# A nanobody against the flagellar and swarming motility protein

Target, the flagellar and swarming motility protein: MFIELTSRSNGRKIKVSKHAIGYMKDVGILEWKQEGLFKRGNWVEDKKDRFTKLNIFGQIVYVNETVEEIEKLIEGD

Starting nanobody, numbered sequentially along the chain: EVQLVESGGGLVQTGDSLRLSCAASGSITVFDLEAWFRQAPGKQRELVARVVYGSSITYADFAKVRFTISRDTAKQTVYLQMSSLRPEDTAVYYCAVVNDGVDYWGQGTQVTVSS

This is the structural model for those sequences.
Amino acid sequence: MFIELTSRSNGRKIKVSKHAIGYMKDVGILEWKQEGLFKRGNWVEDKKDRFTKLNIFGQIVYVNETVEEIEKLIEGD
Amino acid sequence: EVQLVESGGGLVQTGDSLRLSCAASGSITVFDLEAWFRQAPGKQRELVARVVYGSSITYADFAKVRFTISRDTAKQTVYLQMSSLRPEDTAVYYCAVVNDGVDYWGQGTQVTVSS
């Protein structure tokens, strides 16, 4: 059983077996934030441009679909 | 874990080009983010460029025209191509990567640009 997702890196469609997904994680673009002279900065996730980090058979892939959208695709079958 | 090793720094003259390399080794093959930072003496460390996997690249204003970040995934290597170098680009350059909220940093490579 395959679902169709959109690769974030090149915009191409990929077909993923729903049984091949090890985990999914909601992620956002990381922005560097520095709060003062010589203070350690840190990475802060953007709240608006969200996408999904997938583990597929041990390989990491990023897709445009949200975790919720992927869950609906998996369950809609 | 991940170990990062920068190379390619050195002494160059104003107007020269230089390519920095950051080789990653370890169990992690894809990072959520890859970035270059620099730190000049007496100044705070500043972002030069970053790429989020599968997303757009962001450059600091000073780097926007003159520097290019790129990646060779097969070699696990991130590059910073610097052109039209100026004395104010003199700094230690660090590469950094992020995976699942954990930052990894190299030890840095010195770039010195003479007049």

Nothing here has been assayed; every structure and every effect on binding is a model's prediction.

## Step 1: Arg50 to Tyr and Tyr53 to Met

When introduced into this binder, Arg50 to Tyr and Tyr53 to Met are predicted to improve binding. Both sit in CDR2. Arg50 hydrogen-bonds to the backbone of target Leu30 and lies against target Trp43. Tyr50 bonds to the backbone of Trp32 instead and rests against both tryptophans, a natural setting for an aromatic ring.

Where Tyr53 meets only target Tyr62, the flexible Met53 also reaches Arg8, Ile29 and Phe51. The broader nonpolar contact plausibly outweighs the loss of framework Gln44's contact with target Gln34, though neither change can take the credit alone. This design becomes the baseline.

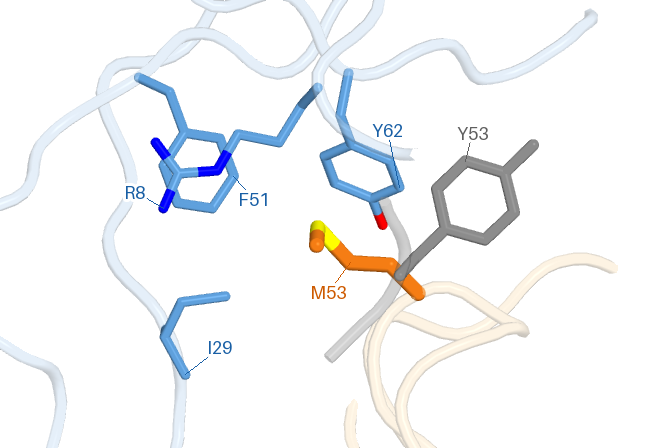
Tyr53 to Met beside target Arg8, Ile29, Phe51 and Tyr62, with the old side chain gray, the new one orange and target residues blue. In every panel, a dashed line is a polar contact in that particular model; a bond that most other predictions lack is treated as absent in the text.

## Step 2: Ala35 to Thr and Asp103 to Thr

When you put Ala35 to Thr and Asp103 to Thr into the binder, predicted affinity falls sharply. In the baseline, Ala35 of CDR1 sits against target Trp43, which Asp103 of CDR3 only grazes. A branched threonine may crowd the ring where a methyl group fits, but the variant cannot be placed reliably on the target, so that is a guess. The baseline stands.

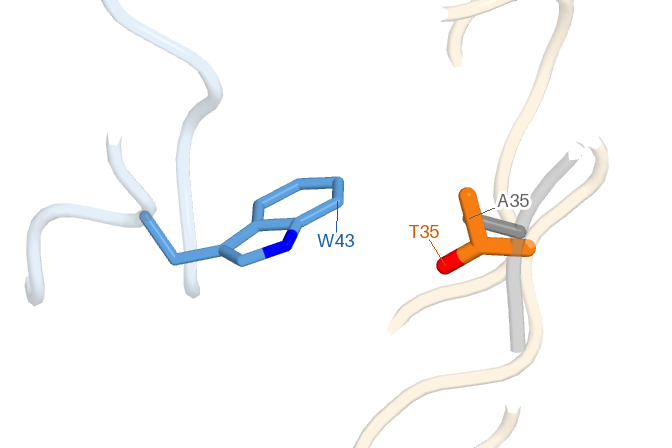
Ala35 to Thr beside target Trp43.

## Step 3: Asp32 to Gly and Ala35 to Ser

Asp32 to Gly with Ala35 to Ser is unfavorable for predicted binding. Asp32, in CDR1, forms a salt bridge with target Lys53 and a hydrogen bond with target Tyr62. Glycine gives these up and merely brushes Tyr62, while the more polar Ser35 makes little of alanine's contact with target Trp43. Either loss could account for the drop, and neither change is kept.

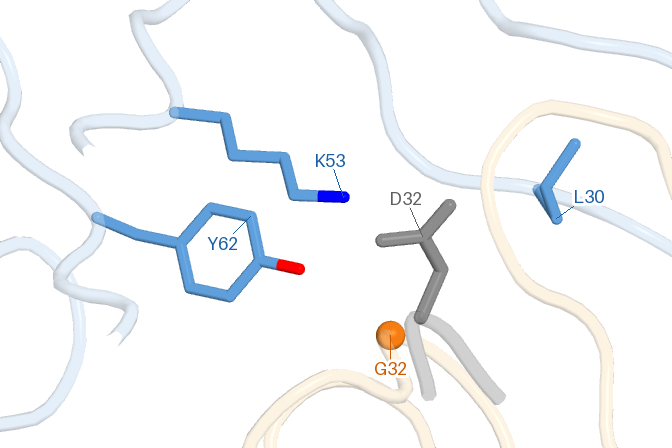
Asp32 to Gly with target Leu30, Lys53 and Tyr62.

## Step 4: Leu33 to Ile and Asp103 to Gln

With Leu33 to Ile and Asp103 to Gln, the binder is expected to hold the target more tightly. In CDR1, Ile33 lies against target Leu30 and Trp43 just as leucine does. The visible difference is at binder position 103, where the longer, neutral glutamine turns a glancing contact with Trp43 into a hydrogen bond. That is a plausible source of the gain, though isoleucine's shape may also help. Both changes enter the baseline.

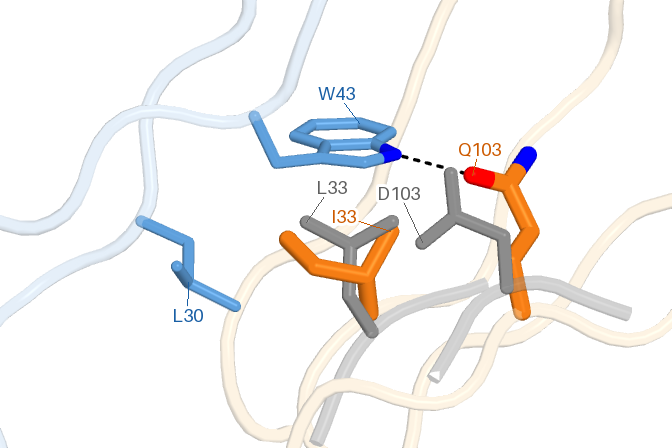
Leu33 to Ile and Asp103 to Gln with target Leu30 and Trp43.

## Step 5: Tyr50 to Arg and Met53 to Tyr

The thing to know about Tyr50 to Arg and Met53 to Tyr is that they greatly weaken the modelled interaction. Yet these restored starting residues look well engaged. Arg50 forms a salt bridge with target Glu31 and still meets Trp43. Tyr53 keeps methionine's target partners Ile29, Phe51 and Tyr62, adds Val27 and Gly28, and hydrogen-bonds to the Gly28 backbone.

However, binder position 50 lets go of target Trp32, binder Val52 leaves target Ile29, and binder Gln103 trades its bond to target Trp43 for one to Asn42. The new contacts seem not to compensate for losses around the tryptophans. The baseline is unchanged.

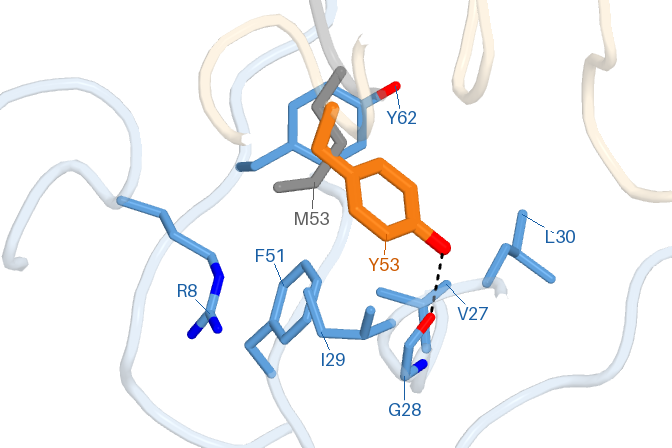
Met53 to Tyr among target Arg8, Val27, Gly28, Ile29, Leu30, Phe51 and Tyr62.

## Step 6: Ile33 to Leu and Asn99 to Tyr

Introduced together, Ile33 to Leu and Asn99 to Tyr severely impair predicted binding. Leu33 keeps the contacts with target Leu30 and Trp43, so suspicion falls mainly on CDR3. There Asn99 hydrogen-bonds to target Lys53, whereas the bulky tyrosine only skims Lys53 and Tyr23, apparently giving up a well-placed bond for little. Both changes are dropped.

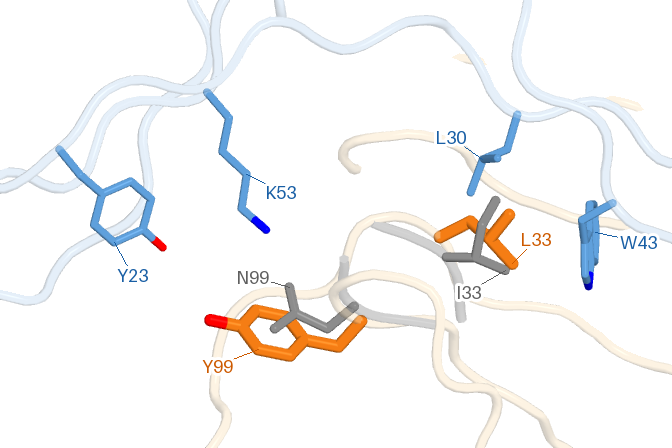
Ile33 to Leu and Asn99 to Tyr with target Tyr23, Leu30, Trp43 and Lys53.

## Step 7: Phe31 to Tyr and Val52 to Lys

Put Phe31 to Tyr and Val52 to Lys into the binder, and computed affinity rises. Position 31 in CDR1 has only a faint contact with target Tyr62 with either ring. In CDR2, Val52 leans on target Ile29, while Lys52 runs alongside target Glu31 and forms a salt bridge with it.

Binder Tyr50 also gains a hydrogen bond to Glu31, and the backbone of binder Asp32 gains one to Tyr62. Lysine looks the likelier contributor, since it pairs with the acid while Tyr50 stays on the tryptophans. Both changes are carried forward.

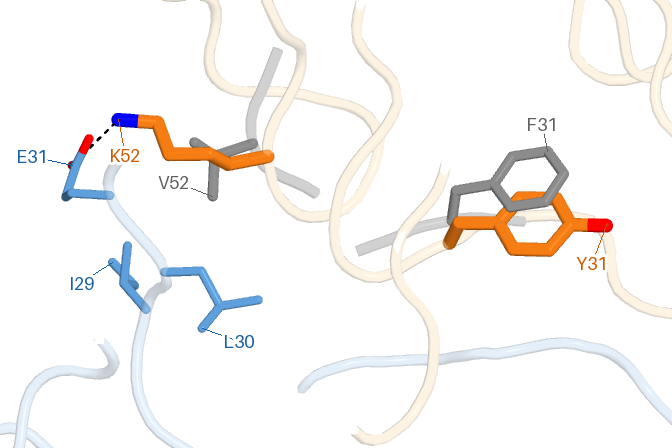
Val52 to Lys and Phe31 to Tyr, shown with target Ile29, Leu30 and Glu31.

## Step 8: Asp32 to Leu and Val98 to Tyr

Asp32 to Leu with Val98 to Tyr is strongly unfavorable for predicted binding. Leu32 lies against target Phe51 and Tyr62 but loses the salt bridge to Lys53 and the hydrogen bonds to Tyr62. In CDR3, Tyr98 meets target Leu30 and Trp43 as valine does, with far more bulk. Binder Ala35 comes away from Trp43 and binder Met53 from target Ile29 and Phe51, which suggests crowding on top of the lost charge pair. The baseline stays.

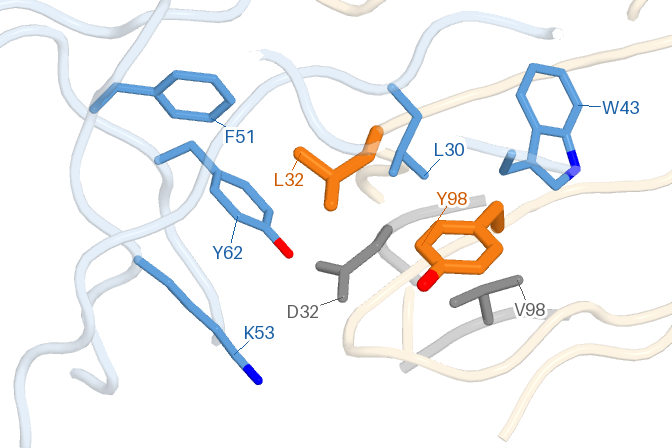
Asp32 to Leu and Val98 to Tyr with target Leu30, Trp43, Phe51, Lys53 and Tyr62.

## Step 9: Lys52 to Arg and Asp100 to Tyr

With Lys52 to Arg and Asp100 to Tyr, the binder is predicted to hold the target far more loosely. Arg52 keeps the positive charge but abandons target Glu31 for Ile29 and the Leu30 backbone. Binder Tyr50 also loses its bond to Glu31 and its ring contact with target Trp32.

In CDR3, Asp100 bridges target Lys25 and Lys53. Tyr100 hydrogen-bonds to target Tyr23 and rests against it and Lys53, but offers no countercharge. New framework contacts with target Leu37 seem a poor exchange for the salt bridges, and the pair is set aside.

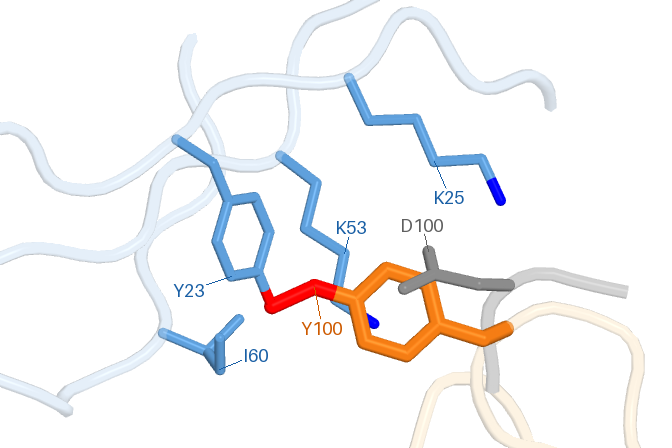
Asp100 to Tyr with target Tyr23, Lys25, Lys53 and Ile60.

## Step 10: Asn99 to Glu and Gln103 to Phe

Asn99 to Glu and Gln103 to Phe, it turns out, greatly weaken the predicted interaction. They replace CDR3 residues that hydrogen-bond to target Lys53 and Trp43, respectively. An acid near a lysine and a ring near a tryptophan both sound reasonable, but no trustworthy complex emerges to show which fails. Neither is adopted.

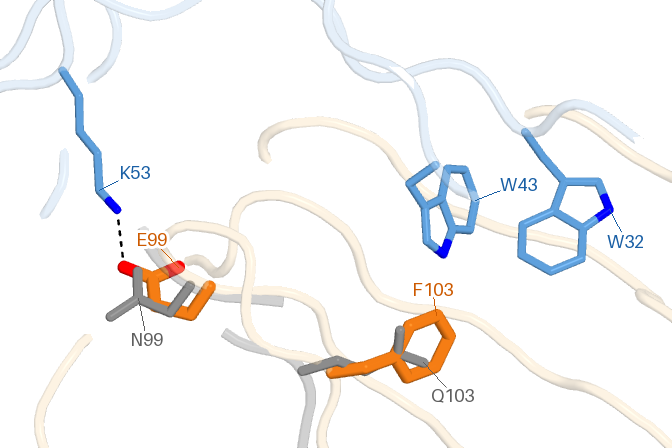
Gln103 to Phe and Asn99 to Glu with target Trp32, Trp43 and Lys53.

## Step 11: Val30 to Tyr and Tyr50 to Arg

When introduced into this binder, Val30 to Tyr and Tyr50 to Arg badly impair predicted binding. The binding mode becomes uncertain, so only the old contacts guide us. Val30 of CDR1 is only lightly in touch with target Ile60 and Tyr62, whereas Tyr50 engages target Glu31, Trp32 and Trp43. Losing that tyrosine is the likelier problem, consistent with step 5, though a large ring at position 30 may also hurt. The baseline remains.

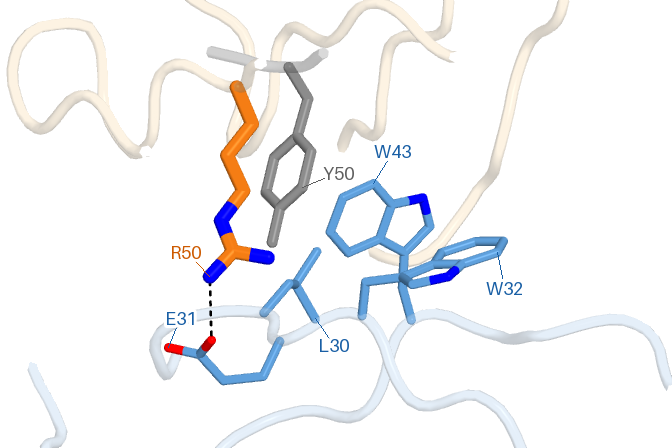
Tyr50 to Arg with target Leu30, Glu31, Trp32 and Trp43.

## Step 12: Tyr50 to Lys and Met53 to Leu

When you put Tyr50 to Lys and Met53 to Leu into the binder, expected affinity drops steeply. Lys50 keeps target Trp43 and bonds to the Leu30 backbone, but loses Trp32. It forms a salt bridge with target Glu31 while binder Lys52 loses its own, so the lysines appear to compete. Binder Gln103 also loses its hydrogen bond to Trp43.

The shorter, branched Leu53 retains only target Tyr62, giving up Arg8, Ile29 and Phe51. These changes are discarded.

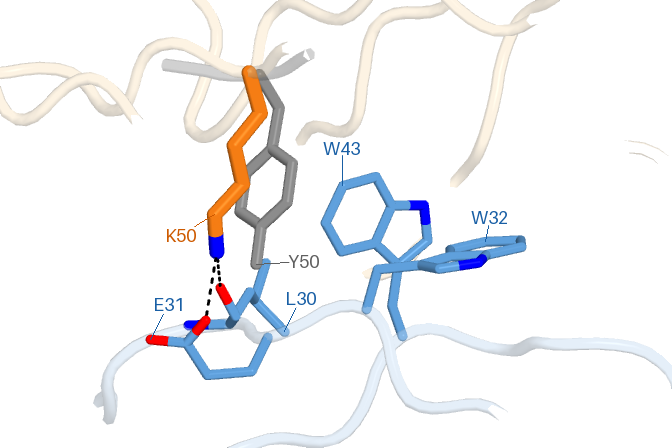
Tyr50 to Lys with target Leu30, Glu31, Trp32 and Trp43.

## Step 13: Met53 to Tyr and Asp100 to Tyr

Met53 to Tyr with Asp100 to Tyr is highly unfavorable for modelled binding, and the variant has no dependable placement. It replaces the methionine nestled among target Arg8, Ile29, Phe51 and Tyr62 and removes the acid facing target Lys25 and Lys53. Each change has already appeared in a losing pair, so either could be responsible. The baseline holds.

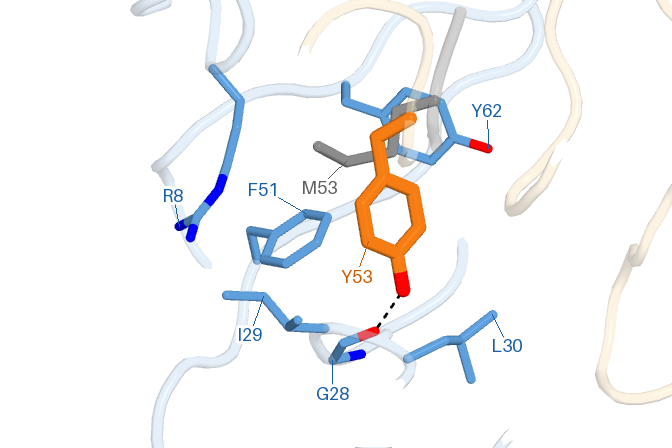
Met53 to Tyr with target Arg8, Gly28, Ile29, Leu30, Phe51 and Tyr62.

## Step 14: Val30 to Phe and Asp100 to Thr

Carrying Val30 to Phe and Asp100 to Thr, the binder is predicted to bind much more loosely. Again the model cannot settle on a complex. Threonine is close to aspartate in size but uncharged, which suggests that target Lys25 and Lys53 need the acid. Still, phenylalanine may not fit where Val30 skims target Ile60 and Tyr62. Neither change goes forward.

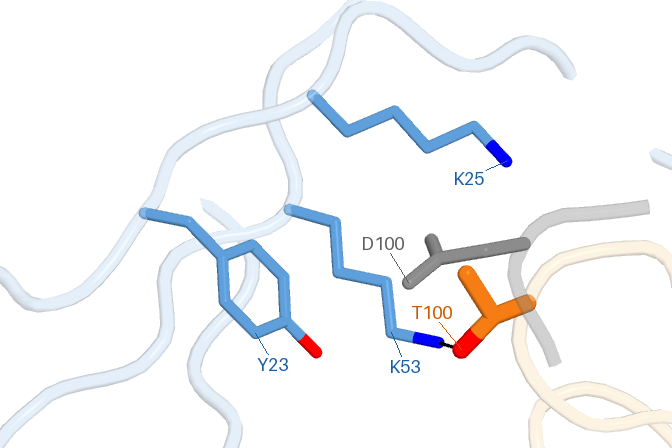
Asp100 to Thr with target Tyr23, Lys25 and Lys53.

## Step 15: Val98 to Phe and Asn99 to Gln

What matters about Val98 to Phe and Asn99 to Gln is that they weaken the predicted interaction. Phe98 keeps target Leu30 and Trp43, but binder Ala35 loses Trp43, as it does in the Tyr98 variant, hinting that a ring here pushes its neighbors away. Gln99, only a methylene longer than asparagine, no longer hydrogen-bonds to target Lys53. The bonds from the binder's Asp32 backbone to target Tyr62 and from binder Tyr50 to the target's Trp32 backbone also disappear. The baseline is retained.

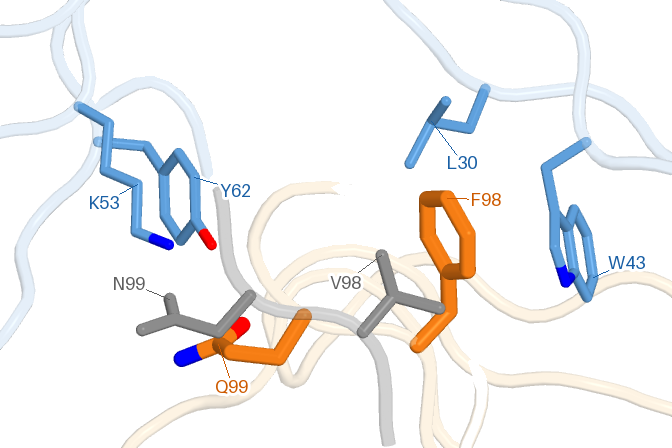
Val98 to Phe and Asn99 to Gln with target Leu30, Trp43, Lys53 and Tyr62.

## Step 16: Ser27 to Thr and Val98 to Gly

Introducing Ser27 to Thr and Val98 to Gly greatly impairs predicted binding, leaving no credible binding mode. Ser27 of CDR1 hardly reaches target Gly58, and threonine is a mild substitution. Glycine is the stronger suspect, since it removes the side chain lying against target Leu30 and Trp43 and may loosen CDR3. The pair is not kept.

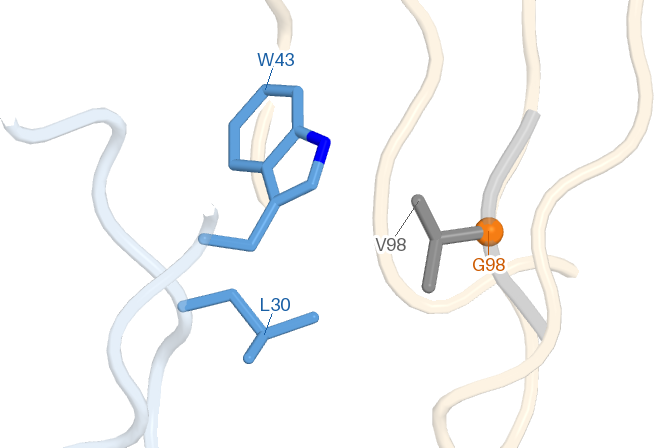
Val98 to Gly with target Leu30 and Trp43, the variant laid onto the earlier design's pose.

## Step 17: Ser27 to Pro and Asp32 to Met

With Ser27 to Pro and Asp32 to Met in the binder, computed affinity falls a long way. Pro27 loses serine's marginal contact with target Gly58 and may reshape CDR1. Met32 spreads over target Val27, Leu30, Phe51 and Tyr62, but forfeits the salt bridge to Lys53 and the hydrogen bonds to Tyr62. As with leucine, nonpolar contact appears not to replace aspartate's polar bonds. The baseline is left as it is.

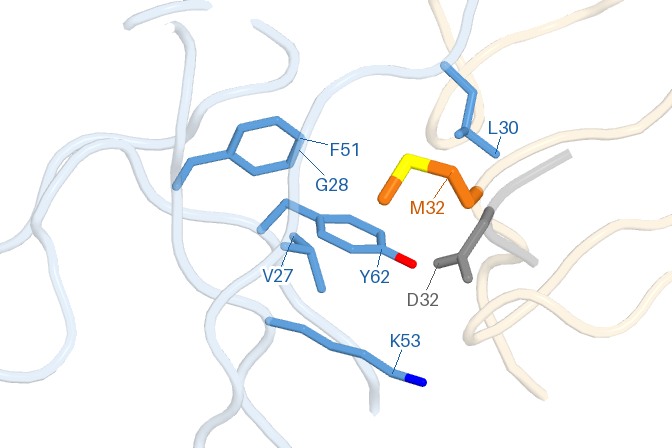
Asp32 to Met with target Val27, Gly28, Leu30, Phe51, Lys53 and Tyr62.

## The final design

The best design is the one from step 7: EVQLVESGGGLVQTGDSLRLSCAASGSITVYDIEAWFRQAPGKQRELVAYVKMGSSITYADFAKVRFTISRDTAKQTVYLQMSSLRPEDTAVYYCAVVNDGVQYWGQGTQVTVSS

It carries Phe31 to Tyr, Leu33 to Ile, Arg50 to Tyr, Val52 to Lys, Tyr53 to Met and Asp103 to Gln. It is predicted to bind far better than the starting nanobody, with a confidently modelled interface.

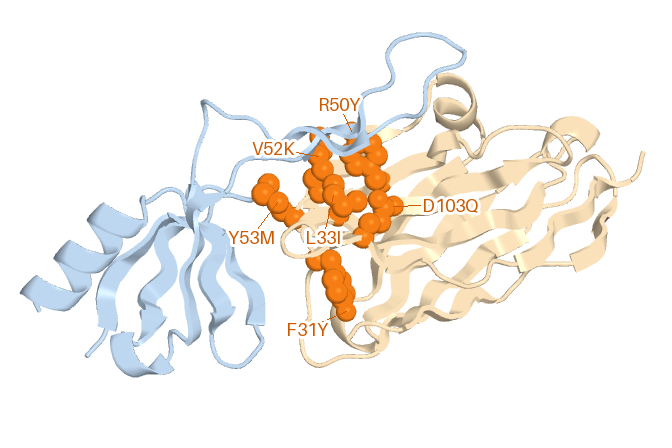
The whole final complex, with the target pale blue, the binder pale orange and side chains that differ from the start as orange spheres.

## What this target wants from a binder

Because the changes come in pairs, preferences at single positions are inferences.

Around target Leu30, Trp32 and Trp43, the predictions favor a close, mostly nonpolar fit. The binder supplies compact Ile33, Ala35 and Val98, framework Phe37 and Leu47, and Tyr50 across both tryptophans, with Gln103 hydrogen-bonding to Trp43. Nearby, the long, flexible Met53 suits target Arg8, Ile29, Phe51 and Tyr62, and binder Ile28 rests on target Ile60.

They also favor precisely placed polar partners: binder Asp32 for target Lys53 and Tyr62, Asp100 for target Lys25 and Lys53, Asn99 for Lys53, and Lys52 for target Glu31.

On the binder, the predictions argue against removing either aspartate, putting a basic residue at 50, swapping Met53 for tyrosine or leucine, enlarging 35 or 99, and using a ring or glycine at 98. Rings at 30 also appear only in losing pairs. Extra contacts tend not to pay when they cost the hold on the target's tryptophans or lysines.